Biochemist: The target is YgiN, a bacterial quinol monooxygenase, and the binder is an 84-residue minibinder.

Target sequence: MATQPRCTLTATLHARPEKRDELIKLLESFVPRSREEAGCLEYHFHVSDEDPNVFYFYENWTDRAALDVHLKLPYQTEWFAKHDEFLTRKAELQFFTMLSDYDK

Starting binder: MTPLNLIELLMEIVEEELETASEEEKRALNDLGRQFHQVKLEYMMKAYDEDKEAVEALERIVAKHERQGILDMSEYRQAIEDFQ

Predicted structure:
Amino acid sequence: MATQPRCTLTATLHARPEKRDELIKLLESFVPRSREEAGCLEYHFHVSDEDPNVFYFYENWTDRAALDVHLKLPYQTEWFAKHDEFLTRKAELQFFTMLSDYDK
Amino acid sequence: MTPLNLIELLMEIVEEELETASEEEKRALNDLGRQFHQVKLEYMMKAYDEDKEAVEALERIVAKHERQGILDMSEYRQAIEDFQ
Repeated sequence: MATQPRCTLTATLHARPEKRDELIKLLESFVPRSREEAGCLEYHFHVSDEDPNVFYFYENWTDRAALDVHLKLPYQTEWFAKHDEFLTRKAELQFFTMLSDYDK
Repeated sequence: MTPLNLIELLMEIVEEELETASEEEKRALNDLGRQFHQVKLEYMMKAYDEDKEAVEALERIVAKHERQGILDMSEYRQAIEDFQ
């Protein structure tokens, strides 16, 4: 694969209120691990100002192949296997192709 | 066989067709490949409640490209039918 465009993933998570604090602790631990991956350009975890049970991930990856590698890592697959325990509904995902230059 | 295996097969077909594609077909094949890959990522992230939802998403992608009339979609449709 020659050059692939950089990509953005956004994920919105709706936490079960009784699992909220446990979820924050778990997902906060993903931030440094994801940022150590060679293909990770940005990885940010947010809480909604309007709803304390709503969380966002904003992620930029060098290409879609880098994201594919990320999602196959054990800590990611373990999360996906148990996410229903924490969430009131499935994660809302959006994928974008970055048309602008990331590095200027 | 899981939907993940089906999606990977569909993406392999796209790559094989790219080897001999015209320029118009290459643009359509690149779009198709990205669309299949997005379903793969959504499946891996457990964004579907049931496997059939992922398969239905693949069927919608195939139907969209059939309507465009640029690519011969028969091999993709056959793979989905064989999976079911």

What is the site like?

Structural biologist: Target residues L9, L67, L71, F80, L93 and F95 form a hydrophobic patch across helices and strands, with the charged R64, D68, K72 and K90 nearby. The binder meets it with its second helix and the following loop. Every structure and binding outcome here is computed, and none is measured. Each mutant is made from the running best and compared with it, beginning with the starting binder.

Biochemist: Does K to Q at position 46 reduce the binder's affinity for the target?

Structural biologist: Yes, predicted affinity decreases. K46, in the binder's loop, rests against the target's F80. Lysine's long hydrocarbon stem may suit that ring better than glutamine does, but the mutant has no reliable placement, so its contacts are unknown.

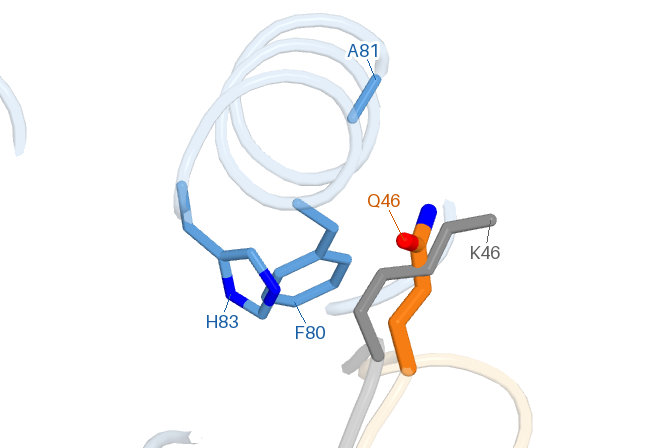
K to Q at binder position 46 near target F80, A81 and H83, with the old side chain gray, the new one orange and target residues blue. Here and below, any dashes link polar atoms that lie close in one sampled model; some don't hold up in repeat predictions, and the text doesn't count them.

Biochemist: Describe how the mutant with L to M at position 41 binds compared with the running best.

Structural biologist: It is predicted to bind more weakly. L41, on the second helix, sits against the target's L67, L71 and F95. Methionine is also hydrophobic, but longer and more flexible, which may fit less well. Its pose is too uncertain to confirm that.

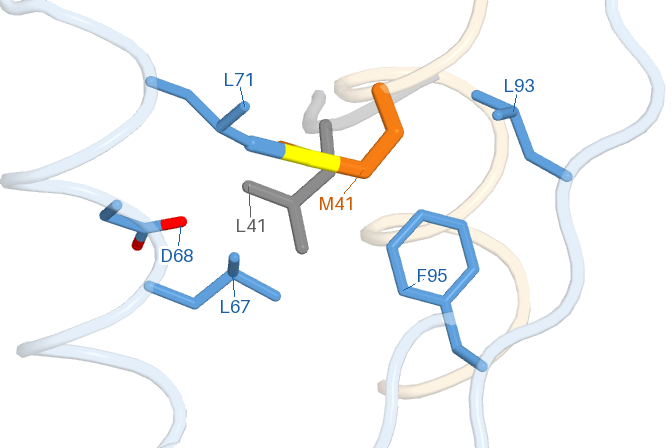
L to M at binder position 41, with target L67, D68, L71, L93 and F95.

Biochemist: What happens to binding when the binder carries D to N at position 49?

Structural biologist: Predicted binding deteriorates sharply. D49, in the binder's loop, forms a salt bridge with the target's K90. Asparagine has a similar size but no charge, so losing that attraction is a plausible cause in this design. No dependable bound arrangement emerges.

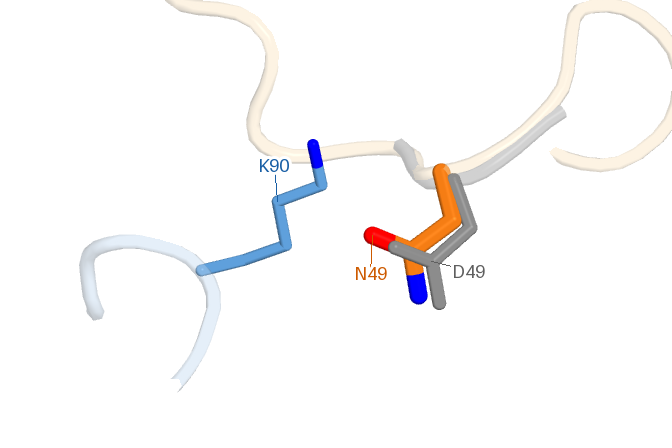
D to N at binder position 49, laid onto the earlier design's pose, with target K90.

Biochemist: Is the mutant with E to D at position 42 worse at binding than the running best?

Structural biologist: Yes, it is modelled as worse. E42, on the second helix, lies against the target's F95. Aspartate keeps the charge but has less reach and is less favorable in helices. Either could matter, though the mutant's position on the target is unresolved.

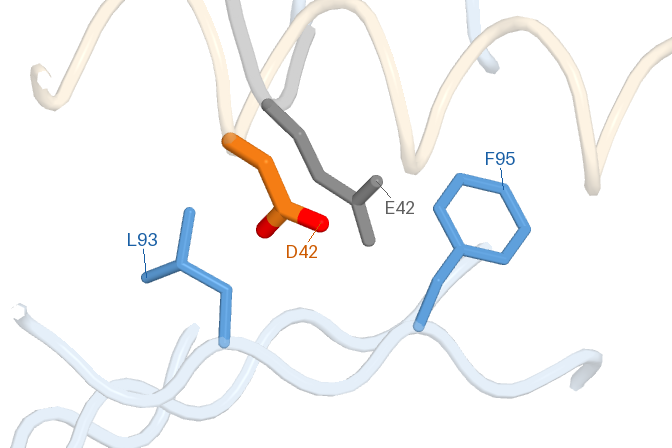
E to D at binder position 42, with target L93 and F95.

Biochemist: Does K to M at position 46 reduce affinity?

Structural biologist: Yes, computed affinity drops. Methionine might seem a natural partner for the target's F80, which the lysine touches, yet the mutant cannot be placed with confidence. Hydrophobicity alone apparently doesn't replace what lysine offers, so its charge may count too.

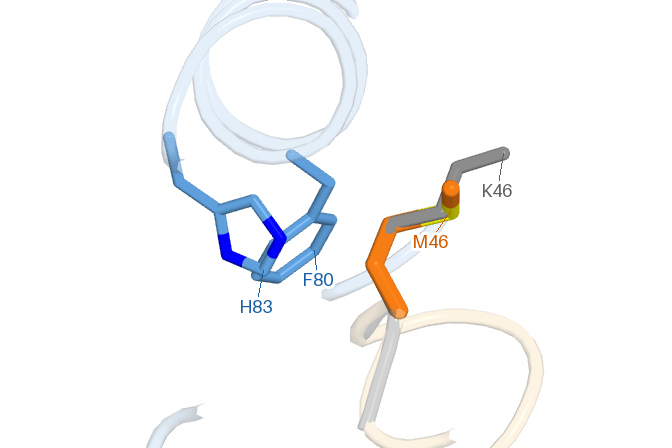
K to M at binder position 46, laid onto the earlier design's pose, with target F80 and H83.

Biochemist: How does the mutant with K to G at position 46 bind compared with the running best?

Structural biologist: It is expected to bind far more weakly, and it has no settled pose. Glycine leaves no side chain to meet the target's F80 and may also loosen the loop, which could explain why it costs more than glutamine or methionine.

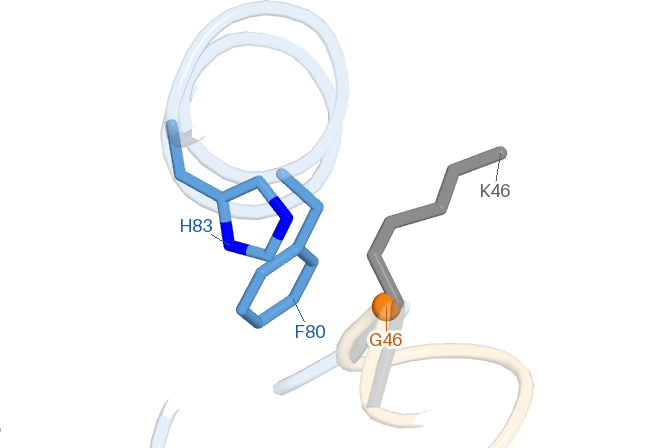
K to G at binder position 46, laid onto the earlier design's pose, with target F80 and H83.

Biochemist: What happens to binding with D to E at position 49?

Structural biologist: Binding is predicted to deteriorate. Glutamate keeps the negative charge that pairs with the target's K90, but holds it one carbon farther out. The loss is smaller than with asparagine, suggesting that charge and reach both matter in this design, although the new contacts are uncertain.

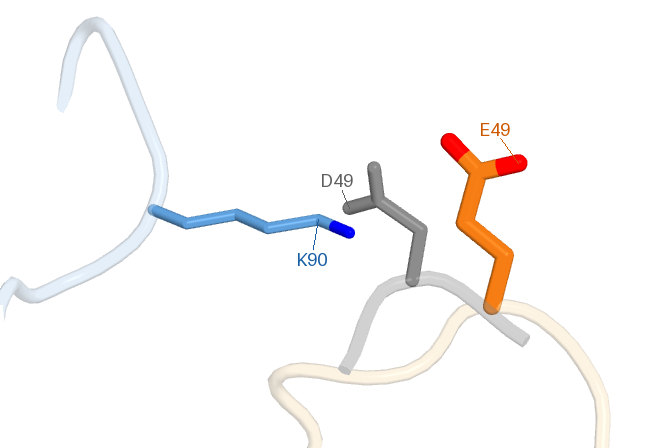
D to E at binder position 49, with target K90.

Biochemist: Is the mutant with M to Y at position 45 a worse binder than the running best?

Structural biologist: Yes, the prediction is worse. M45 reaches from the second helix to the target's L9, L71, F80 and L93. A rigid ring with a polar hydroxyl may fit that hydrophobic cluster less readily than flexible methionine, but there is no trustworthy pose to check.

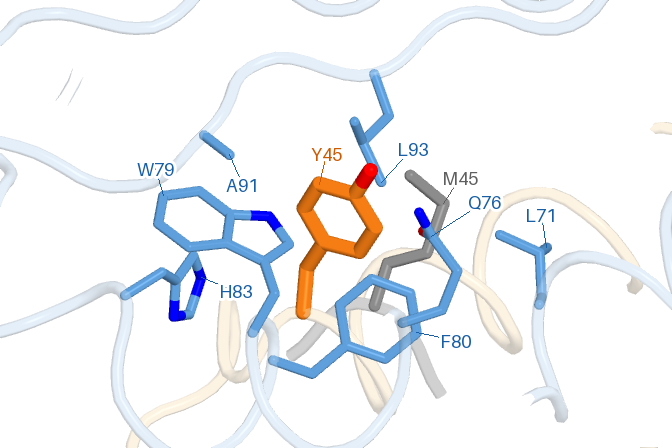
M to Y at binder position 45, with target residues including L71, W79, F80 and L93.

Biochemist: Does M to Q at position 45 reduce affinity?

Structural biologist: Yes, predicted affinity falls steeply, and where the mutant sits is unclear. Glutamine is about as long as methionine, so the likely problem is polarity: its amide would give up water to lie among the target's leucines and F80.

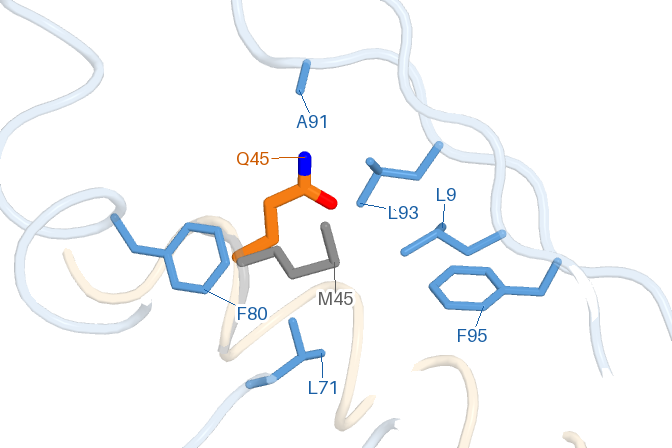
M to Q at binder position 45, laid onto the earlier design's pose, with target residues including L9, L71, F80 and L93.

Biochemist: Describe how the mutant with E to R at position 42 binds compared with the running best.

Structural biologist: It is predicted to bind far more tightly, and becomes the running best. Glutamate touches only the target's F95. Arginine keeps that contact, lies against the target's L93 and hydrogen-bonds to its backbone. The gain plausibly comes from a longer side chain whose tip can donate hydrogen bonds, as a carboxylate cannot.

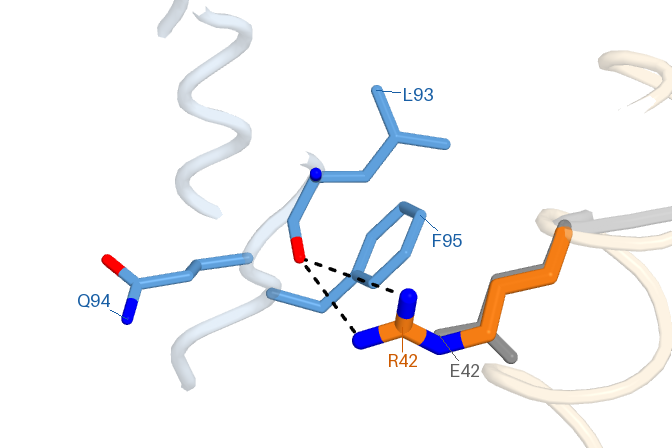
E to R at binder position 42, with target L93, Q94 and F95.

Biochemist: With R42 carried forward, what happens when the binder also has L to K at position 41?

Structural biologist: Modelled binding deteriorates greatly, and no convincing complex emerges. Leucine meets the target's L67, L71 and F95. Placing a charge among those nonpolar side chains is probably costly.

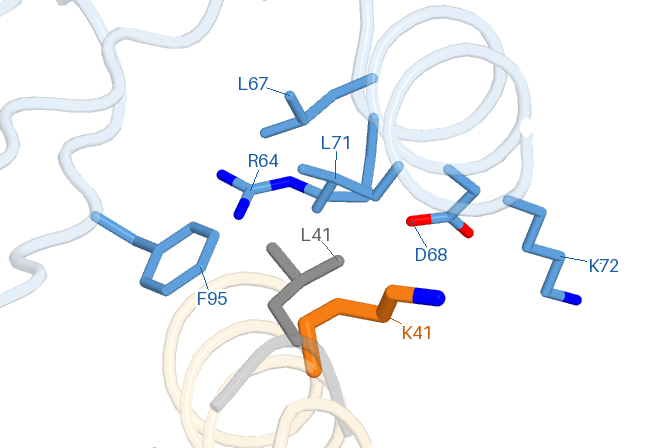
L to K at binder position 41, with target R64, L67, D68, L71, K72 and F95.

Biochemist: Is the mutant with L to V at position 41 worse at binding than the running best?

Structural biologist: No, it's predicted to be far better, so the running best now carries V41 and R42. Valine touches the same target residues, L67, L71 and F95. Elsewhere, binder M45 loses contact with target L9, and binder D49 loses its salt bridge to target K90 while still touching it. A smaller hydrophobic side chain may let the helix settle better, but the contacts alone don't explain the gain.

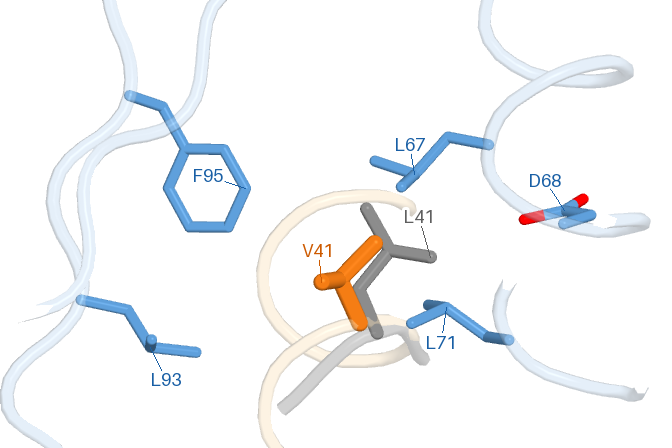
L to V at binder position 41, with target L67, D68, L71, L93 and F95.

Biochemist: Does E to S at position 50 reduce affinity?

Structural biologist: No, predicted affinity seems steady. Neither side chain makes lasting contact with the target from this loop position. The neighboring binder D49 stops touching target K90, at no evident cost. The running best keeps E50.

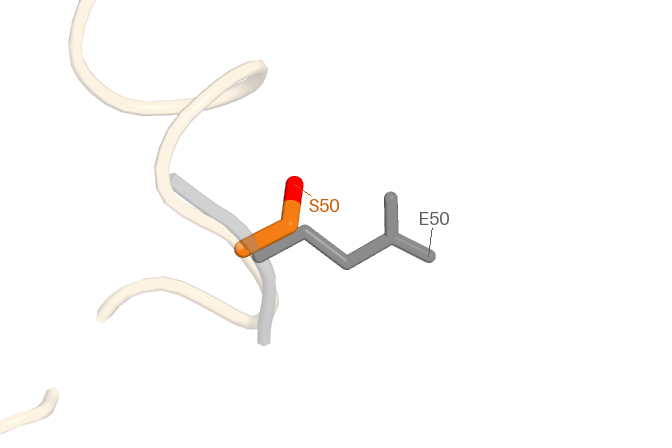
E to S at binder position 50, with no target residue close enough to be drawn.

Biochemist: How does the mutant with N to E at position 5 compare with the running best?

Structural biologist: It is expected to bind about equally well. Position 5 is on the binder's first helix, and neither residue consistently reaches the target, which probably explains why the added charge matters little. N5 stays.

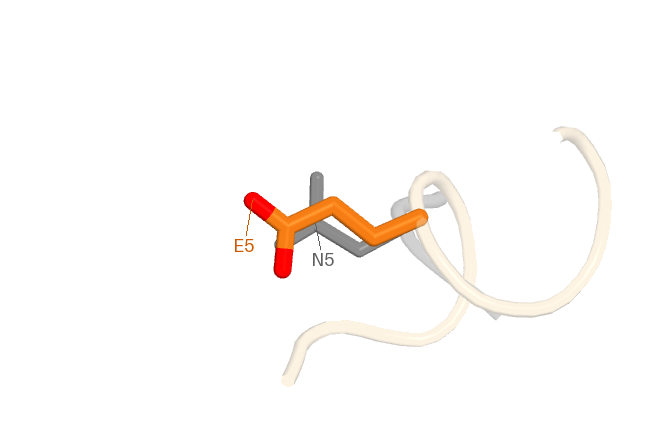
N to E at binder position 5, with no target residue close enough to be drawn.

Biochemist: What happens to binding with D to V at position 49?

Structural biologist: Computed binding stays about level, and D49 is retained. Valine touches the target's K90, as aspartate does. Replacements here hurt the starting binder, but the running best already lacks that salt bridge, so the charge may have less to contribute.

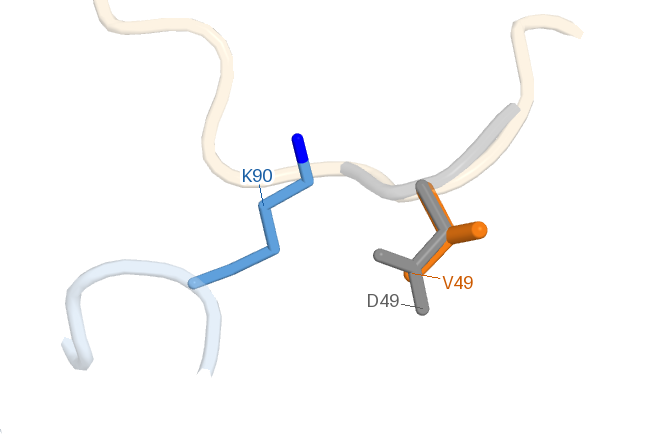
D to V at binder position 49, with target K90.

Biochemist: Is the mutant with M to F at position 45 worse at binding than the running best?

Structural biologist: Yes, it's predicted to be worse. Phenylalanine keeps methionine's contacts with the target's L71, F80 and L93, and adds A11 and A91. Touching more residues need not mean fitting better: as with tyrosine, the ring may be too bulky or rigid here.

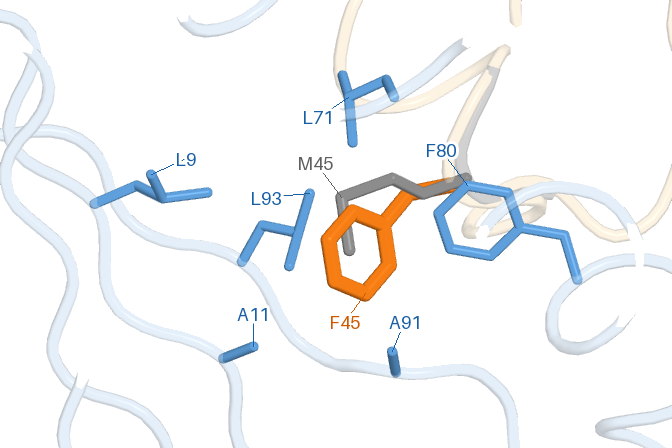
M to F at binder position 45, with target L9, A11, L71, F80, A91 and L93.

Biochemist: Does K to I at position 40 reduce affinity?

Structural biologist: Yes, modelled affinity decreases. K40, on the second helix, forms a salt bridge with the target's D68 while lying near its positively charged K72. Isoleucine makes no stable target contact. The bridge seems worth more than relief from that repulsion, even with a new contact between binder K46 and target H83.

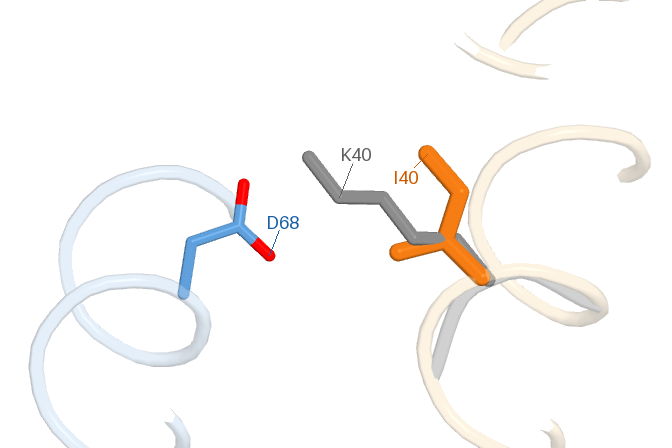
K to I at binder position 40, with target D68.

Biochemist: Describe how the mutant with V to M at position 41 binds compared with the running best.

Structural biologist: It is predicted to bind far more weakly. Methionine still meets the target's L67, L71 and F95, binder M45 regains target L9, and binder K46 gains a backbone hydrogen bond with target K90. Those contacts don't explain the loss, but methionine also does worse than leucine here, suggesting that a compact side chain fits best.

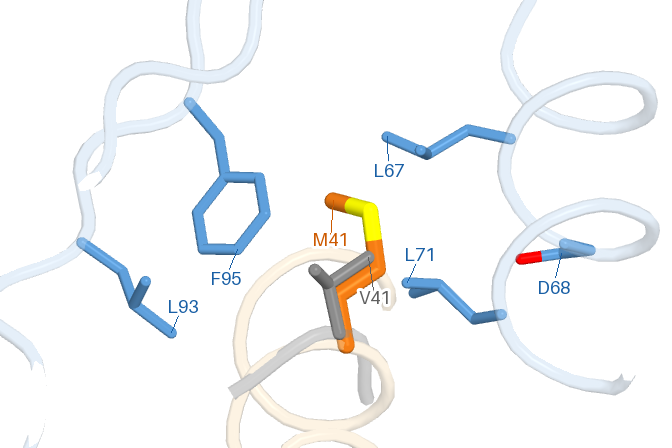
V to M at binder position 41, with target L67, D68, L71, L93 and F95.

Biochemist: Which design is best overall?

Structural biologist: The one carrying E to R at position 42 and L to V at position 41. It is predicted to bind far better than the start, and its interface is modelled with confidence.

Its sequence is: MTPLNLIELLMEIVEEELETASEEEKRALNDLGRQFHQVKVRYMMKAYDEDKEAVEALERIVAKHERQGILDMSEYRQAIEDFQ

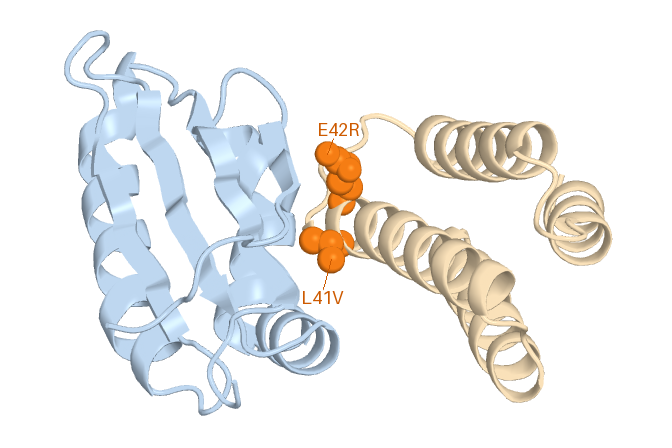
The whole final complex, with the target pale blue, the binder pale orange and the changed binder side chains, V41 and R42, as orange spheres.

Biochemist: What does this target want from a binder?

Structural biologist: The predictions favor a helix that fits nonpolar side chains to the hydrophobic patch: compact valine at binder position 41 against target L67, L71 and F95, and flexible methionine at 45 against target L71, F80 and L93. Around them, they favor arginine at 42 to reach the backbone of target L93, lysine at 40 to pair with target D68 and, judging from the starting binder, lysine at 46 beside target F80. Binder H37, Q38 and M44 also contact the target, but no mutant tests them.

The replacements to avoid are methionine or lysine at 41, aromatic or polar residues at 45, acidic residues at 42, isoleucine at 40, and glutamine, methionine or especially glycine at 46. Aspartate at 49 seems to matter mainly when it bridges to target K90, and positions 5 and 50 tolerate the replacements tried. Across the hydrophobic patch, the predictions favor a side chain of suitable size and shape over one that simply adds contacts.